# Designing a minibinder against NsrR

Our target is NsrR from Enterobacterales, a helix-turn-helix transcriptional repressor that responds to nitric oxide.

Here is its sequence: MQLTSFTDYGLRALIYMASLPPDKMTSISEVTEVYGVSRNHMVKIINQLSRVGFVTAVRGKNGGIRLGKPAETIRLGDVVRALEPLSLVNCNSTFCHITPACRLKQVLQQGVQNFLEELDSHTLADMVEDNPSLYKLLLVE

And here is our starting binder, 64 residues long: DSKEELFDRALEYGERALENGEIDENALIFFLFYVTDLLEKNEITSDEDIDRAFAEFVDEYLNS

Modelled complex:
Amino acid sequence: MQLTSFTDYGLRALIYMASLPPDKMTSISEVTEVYGVSRNHMVKIINQLSRVGFVTAVRGKNGGIRLGKPAETIRLGDVVRALEPLSLVNCNSTFCHITPACRLKQVLQQGVQNFLEELDSHTLADMVEDNPSLYKLLLVE
Amino acid sequence: DSKEELFDRALEYGERALENGEIDENALIFFLFYVTDLLEKNEITSDEDIDRAFAEFVDEYLNS
């Protein structure tokens, strides 16, 4: 099982922002340089992250983007819920009357919930705190 | 045209404006916020609507 690239780079963008000094703004260009991802892809990611409150954009010449709330309050599971399509089975009332299909759906849904609950026990801050190897990989000297 | 397709065309429009120096990267972000809001309200349904939205955005953004 693999997260979509949208969710993957969404998490990476947030981790990069969390790794910056407090109150330091960044830009889409800076994030794309760090990860080598297309601007068009990152723009869409940042747009969605801003809509759900994980990123804040500031107007003006000295503006940019930053985390929308403290990194220690951002749970990884909440980010994945906001970015990842997590429906594993499309079931409507006509199709779901078959008992074996309903049980499979329930089992798969429980698996997704267990995955999200593990992610809920970790914050964005946990990913960057006391992680000097990460800071070396993110820095563009 | 779907909302996703219209957003993609607005993004292309904004990227061209950025490349031409009409807006900066921060303005591009706010233009796309504006486009998203208009799409949700069904106020963008064509490329002409995108042109109008960009003109309105630039006028308001540069005067704020």

The site on NsrR spans helical residues, including I28, S29 and a stretch from R39 to R51, and a strand and loop around A57 to G64. Every structure and outcome here is computed rather than measured, so treat each as an informed guess.

Mutations are always in the binder, and each variant is built on the best design so far, which I call the template.

## The binder's second helix and its neighbors

We begin with E15Q, F33S and T36Q. E15 forms a salt bridge with target R39, F33 rests against target N47, S50 and A57, and T36 contacts target N47 and R51. With these in place, the binder is predicted to roughly match the template, which we keep. Q15 loses the salt bridge, Q36 retains both partners, and S33 hydrogen-bonds to target R51, perhaps offsetting the lost ring.

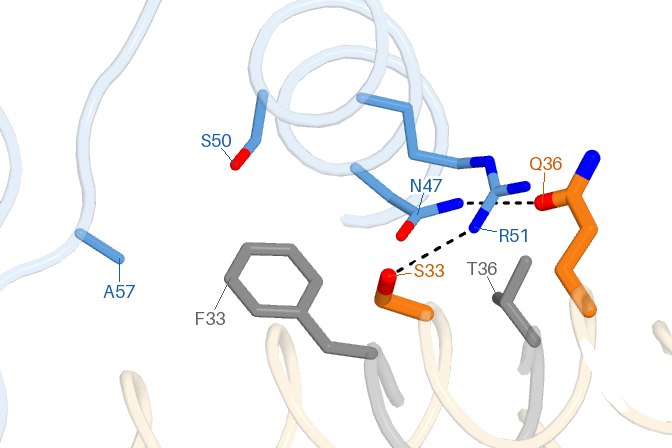
F33S and T36Q beside target N47, S50, R51 and A57, with old side chains gray, new ones orange and target residues blue. Dashes in these pictures mark polar contacts in a single prediction; the discussion ignores those that don't recur across predictions.

Next come D8Q, E25N and N26Y. D8 pairs with target K44. E25 hydrogen-bonds to target I28 and S29 and pairs with R39, while N26 bonds to the target backbone at V58 and G60. With these mutations, predicted binding weakens sharply. No reliable pose emerges, so I can only suspect the loss of those polar contacts.

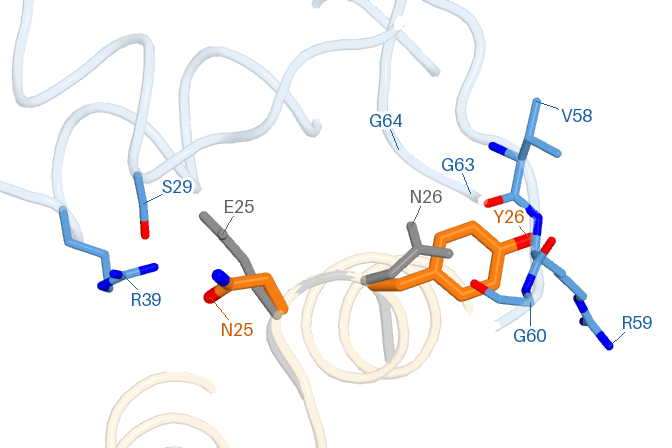
N26Y and E25N, overlaid on the template's pose, near target S29, R39, V58 and G60.

Now take F33M, beside target N47, S50 and A57, with two loop mutations, N42G and S64D. N42 has no lasting contact, and S64 grazes target R59. The resulting binder is expected to grip about as firmly as the template, which stays. M33 packs against target S50 alone, suggesting the ring is dispensable.

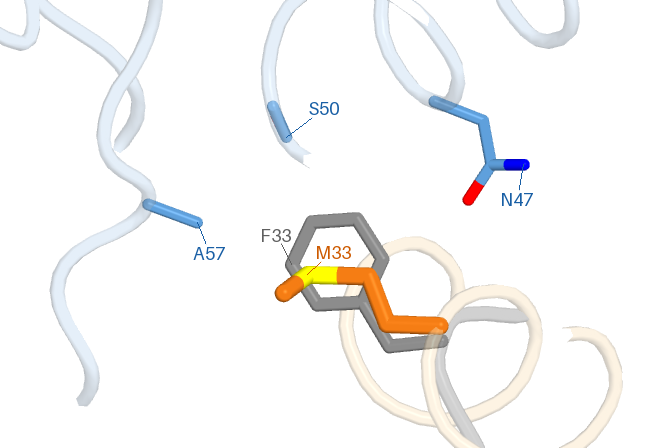
F33M with target N47, S50 and A57.

E25F and N26H put rings where the binder hydrogen-bonds to target I28, S29, V58 and G60. This variant is predicted to fall far short of the template. Its placement is uncertain, but phenylalanine's side chain cannot accept glutamate's hydrogen bonds, which may contribute.

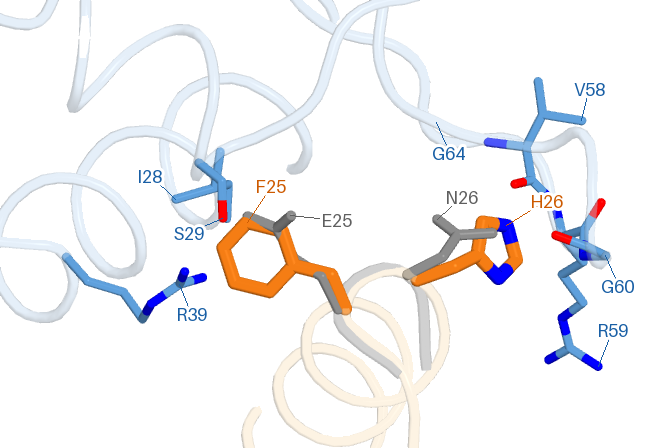
E25F and N26H, overlaid on the template's pose, near target I28, S29, V58 and G60.

E25Y, F30L and T36F run along the second helix, where E25 meets target S29, F30 covers target A57 to R59, and T36 bonds to target N47. Computed binding weakens greatly. Without a trustworthy pose, we cannot divide the blame.

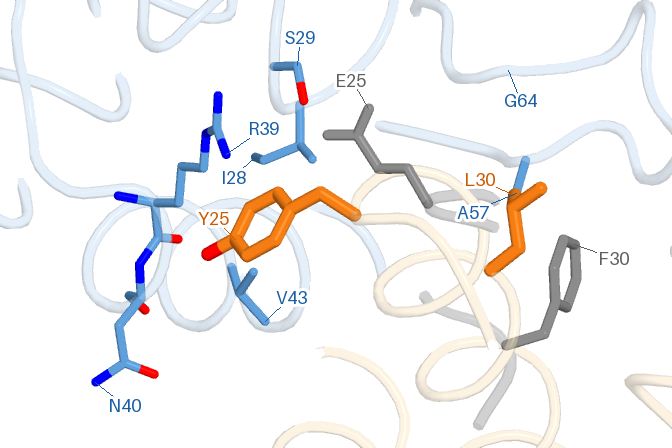
E25Y and F30L with target I28, S29, R39 and A57.

Consider F7V, L18F and E25L. F7 lies against target K44 and N47, L18 brushes target R39, and E25 holds target I28 and S29. These yield a much looser predicted grip, with no settled arrangement. Leucine's inability to replace glutamate's polar bonds is one possible cause.

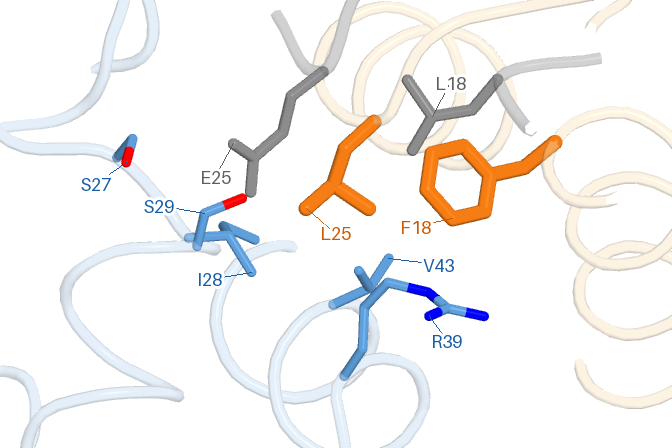
E25L and L18F with target I28, S29, R39 and V43.

E25D shortens that same glutamate, alongside L32F and E40A. L32 touches target V43, and E40 pairs with target R51. The modelled binder about equals the template, so nothing is carried forward. A40 loses its contact, F32 still meets target V43, and D25 still bonds to target I28, S29 and R39. A shorter acid can apparently do the job at position 25.

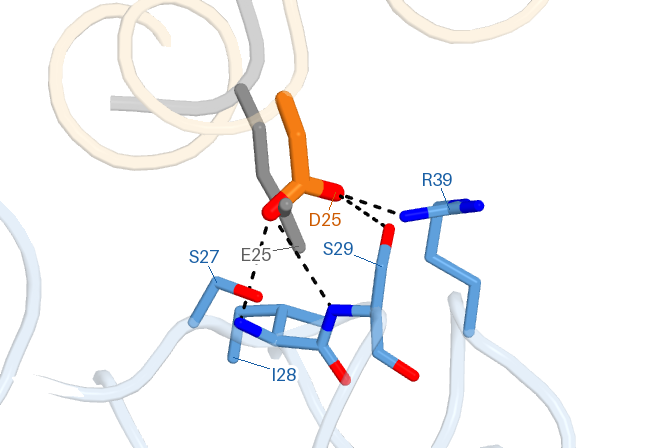
E25D with target S27, I28, S29 and R39.

E25K reverses the charge facing target S29 and R39. It comes with F30M, on the target's strand, and S64G, at the fringe of target R59. Predicted binding drops steeply, and the pose is unresolved. Lysine may be repelled by the target's arginine, though it is not tested alone.

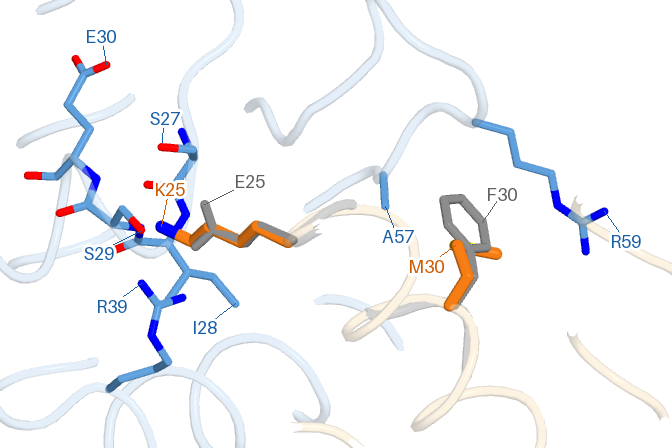
E25K and F30M, overlaid on the template's pose, near target S29, R39, A57 and R59.

## Around the target's strand and loop

Now we try E15A, N26D and F30D. E15 pairs with target R39, N26 bonds to target V58 and G60, and F30 covers target A57 to R59. This binder is expected to hold far less firmly, and it finds no convincing position. Plausibly, acids suit this patch poorly, since burying a charge against nonpolar atoms is costly.

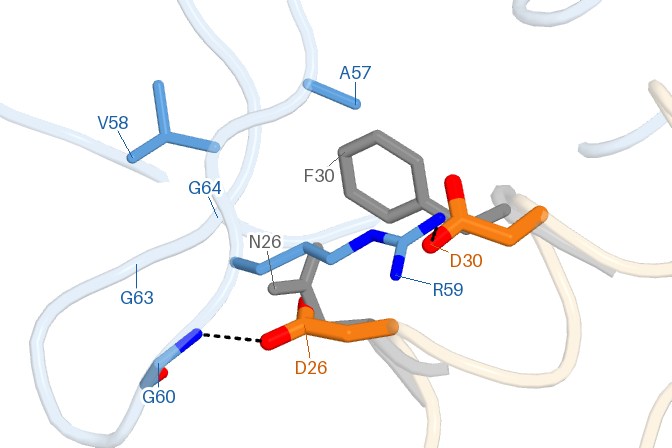
N26D and F30D with target A57, V58, R59 and G60.

E25L returns with Y61V, replacing the glutamate at target I28 and S29 and the third-helix tyrosine that leans on target R59. The binder is predicted to underperform the template badly. There is no dependable pose to read, but the result echoes the other variants lacking an acid at 25.

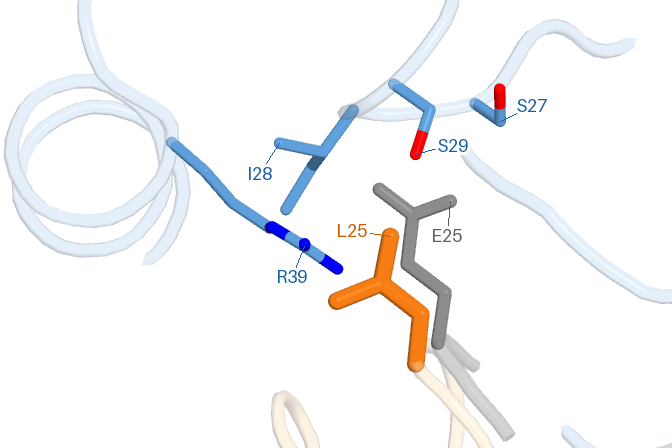
E25L with target S27, I28, S29 and R39.

## The binder's first helix and the target's helical face

Next are E15S and S64Q. E15 has its salt bridge to target R39, and S64 only skims target R59. With this pair, predicted binding improves greatly, and we have a new template. S15 hydrogen-bonds to target N40, and Q64 to target R59; either could be responsible. Binder E25 loses its salt bridge to target R39, so its value probably lies more in its hydrogen bonds.

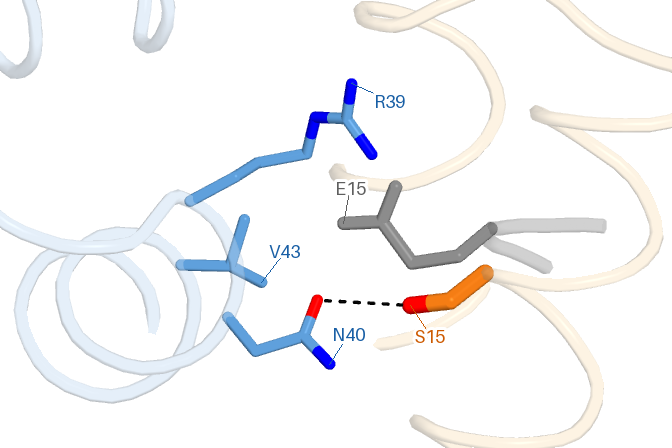
E15S with target R39, N40 and V43.

On this template we make L11Q, N26W and F33S. L11 nestles among target N40, V43 and K44, N26 now just grazes the target's strand and loop, and F33 meets target N47, S50 and A57. The computed grip is far weaker. Q11 bonds to target N40, W26 lies over target A57 to R59, and S33 bonds to target N47 and R51. Binder S15 loses its bond to target N40, perhaps through competition from Q11. New contacts, you see, need not add up to a better design.

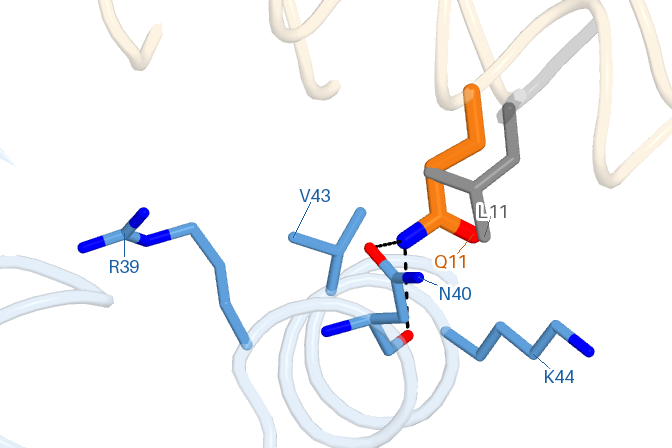
L11Q with target R39, N40, V43 and K44.

L11S changes the same leucine, together with F30D over target A57 to R59 and E40W at the salt bridge to target R51. The binder is predicted to trail the template by a long way. The pose shifts: S11 bonds to target N40, D30 to the backbone of target G60, and W40 rests on target R51. Binder S15 again loses its bond. Removing nonpolar surface at 11 and 30 may let the binder slide.

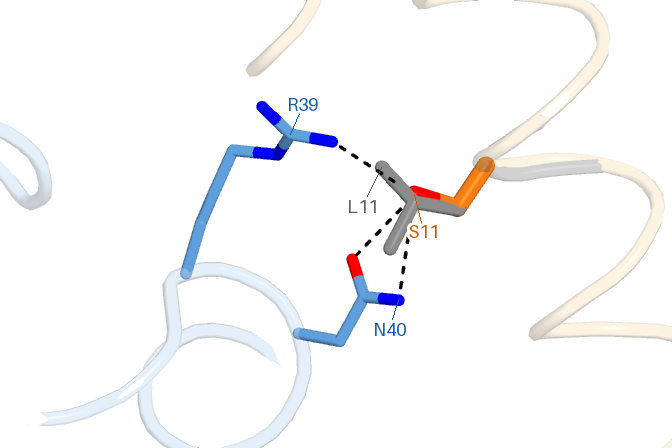
L11S near target R39 and N40, with the old binder overlaid on the new pose.

What about L11V, E19D and L28M? L11 sits against target N40, V43 and K44, while E19 and L28 hardly reach target R39 and V43, respectively. Modelled binding improves, and all three enter the template. V11 stays against target N40 and K44. Binder D19 forms a salt bridge and S15 a hydrogen bond with target R39, while binder M28 and L32 pack against target V43. The gain may come from polar contacts, nonpolar packing or both.

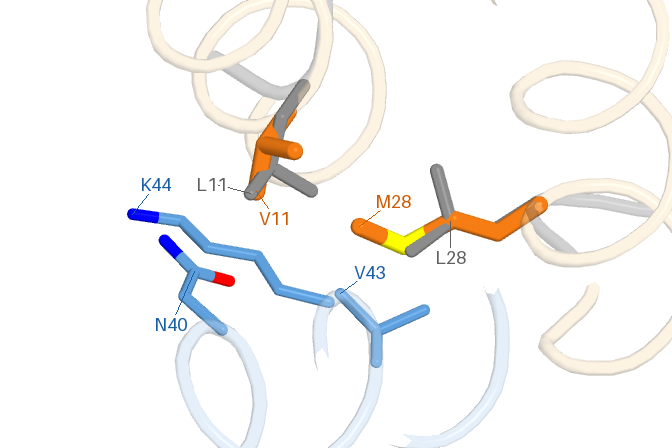
L11V and L28M with target N40, V43 and K44.

## The edges and center of the interface

E25Q and E40Q turn acids into amides. E25 bonds to target I28 and S29, and E40 pairs with target R51. This yields a binder expected to grip much less firmly. Q25 keeps target S29 but loses I28, and Q40 makes a hydrogen bond in place of the salt bridge. Because E40A was tolerated earlier, I suspect position 25: backbone NH groups near the start of a helix generally favor a carboxylate.

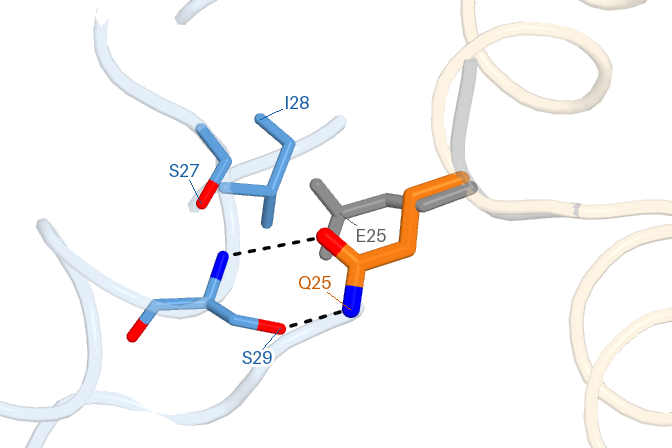
E25Q with target S27, I28 and S29.

Take F7T, D8K and F30Y. F7 touches target K44 and N47, D8 pairs with that same lysine, and F30 covers the target's strand. The variant is predicted to perform far below the template and cannot be placed reliably. Repulsion between binder K8 and target K44 is one candidate explanation.

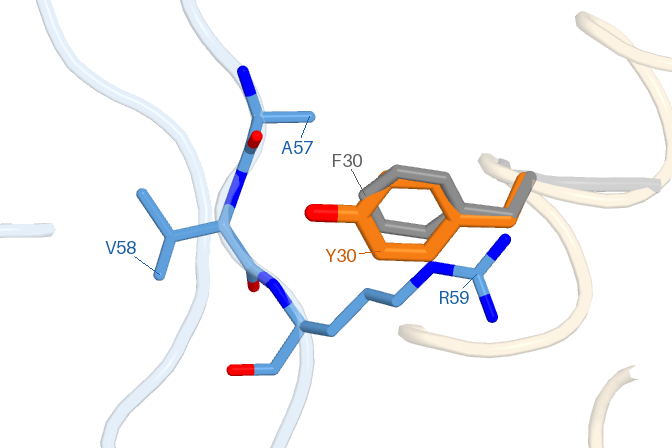
F30Y, overlaid on the template's pose, near target A57, V58 and R59.

Then come V11E, F33L and Q64Y. V11 contacts target N40 and K44, F33 contacts target N47, S50 and A57, and Q64 by now only brushes target R59. Predicted binding weakens severely. E11 keeps its neighbors, L33 meets target N47, S50 and R51, and Y64 leans on target R59. Hydrogen bonds from binder S15 to target R39 and binder T36 to target N47 disappear, which may matter, though the contacts identify no single culprit.

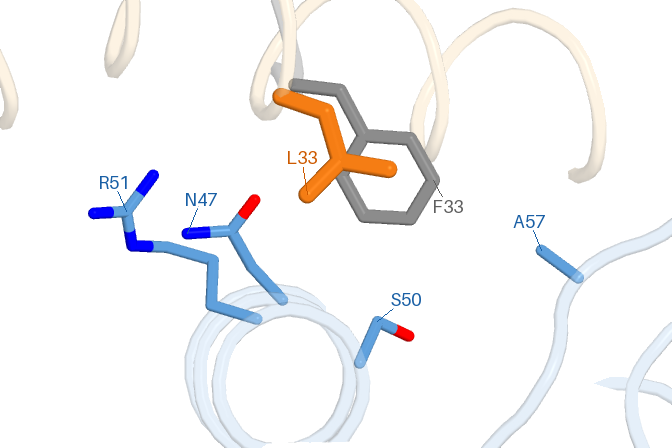
F33L with target N47, S50, R51 and A57.

Now consider L18W, D19E and L32N. L18 and D19 both engage target R39, while L32 packs against target V43 and makes a backbone hydrogen bond with N47. The modelled grip is far looser than the template's. W18 and E19 still hold target R39, but binder S15 lets go of it, and N32 scarcely reaches the target. Since phenylalanine was tolerated at 32, this position probably needs a nonpolar side chain.

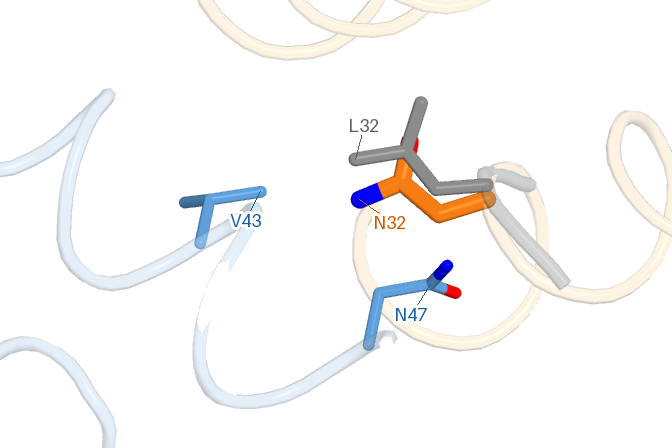
L32N with target V43 and N47.

We turn to F7Y, L18V and F33M. F7 lies against target K44 and N47, L18 against target R39, and F33 against target N47, S50 and A57. With these in place, the binder is predicted to outperform the template, and replaces it. Y7 keeps target K44 and hydrogen-bonds to N47, V18 still touches target R39, and M33 makes only glancing contact. Binder I29 gains target I46, while binder E25 loses its bond to target I28. Tyrosine's hydroxyl is an appealing explanation, but no variant isolates it.

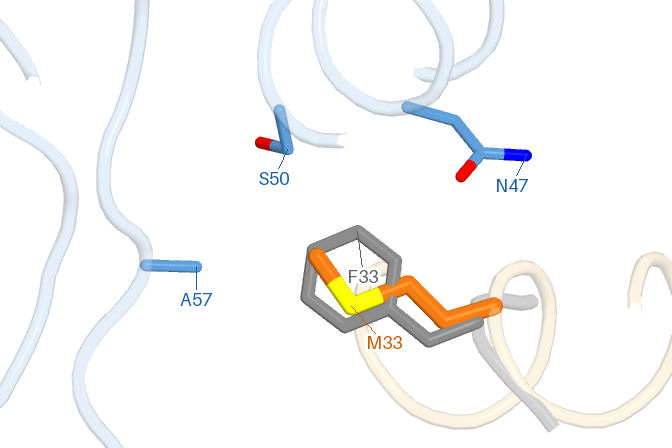
F33M with target N47, S50 and A57.

## The interface as a whole

That variant is our best overall, predicted to bind far better than the start. It carries F7Y, L11V, E15S, L18V, E19D, L28M, F33M and S64Q.

Here is its sequence: DSKEELYDRAVEYGSRAVDNGEIDENAMIFFLMYVTDLLEKNEITSDEDIDRAFAEFVDEYLNQ

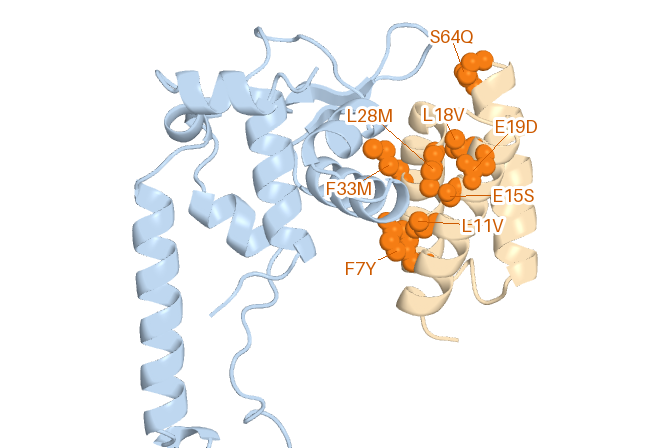
The final complex, with the target pale blue, the binder pale orange and side chains that differ from the start as orange spheres.

So what does NsrR want? The mutations came in groups, so these lessons are inferences. Most consistently, the predictions favor an acid at binder position 25, hydrogen-bonding around target S29. They also favor a nonpolar center, with binder M28 and L32 on target V43, I29 on target I28 and I46, and F30 across target A57 to R59, beside N26 bonding to the target backbone.

Along the first helix, they favor tyrosine at 7 for target K44 and N47, a compact nonpolar residue at 11, serine at 15 for target R39 and N40, and acids at 8 and 19 facing target K44 and R39. Binder positions 33 and 40 appear more forgiving.

The predictions argue against losing the acid at 25, putting polar side chains at 11 or 32, or placing a positive charge opposite target K44. Be wary, too, of replacing binder N26 or F30, since every variant that does so is predicted to bind far more weakly.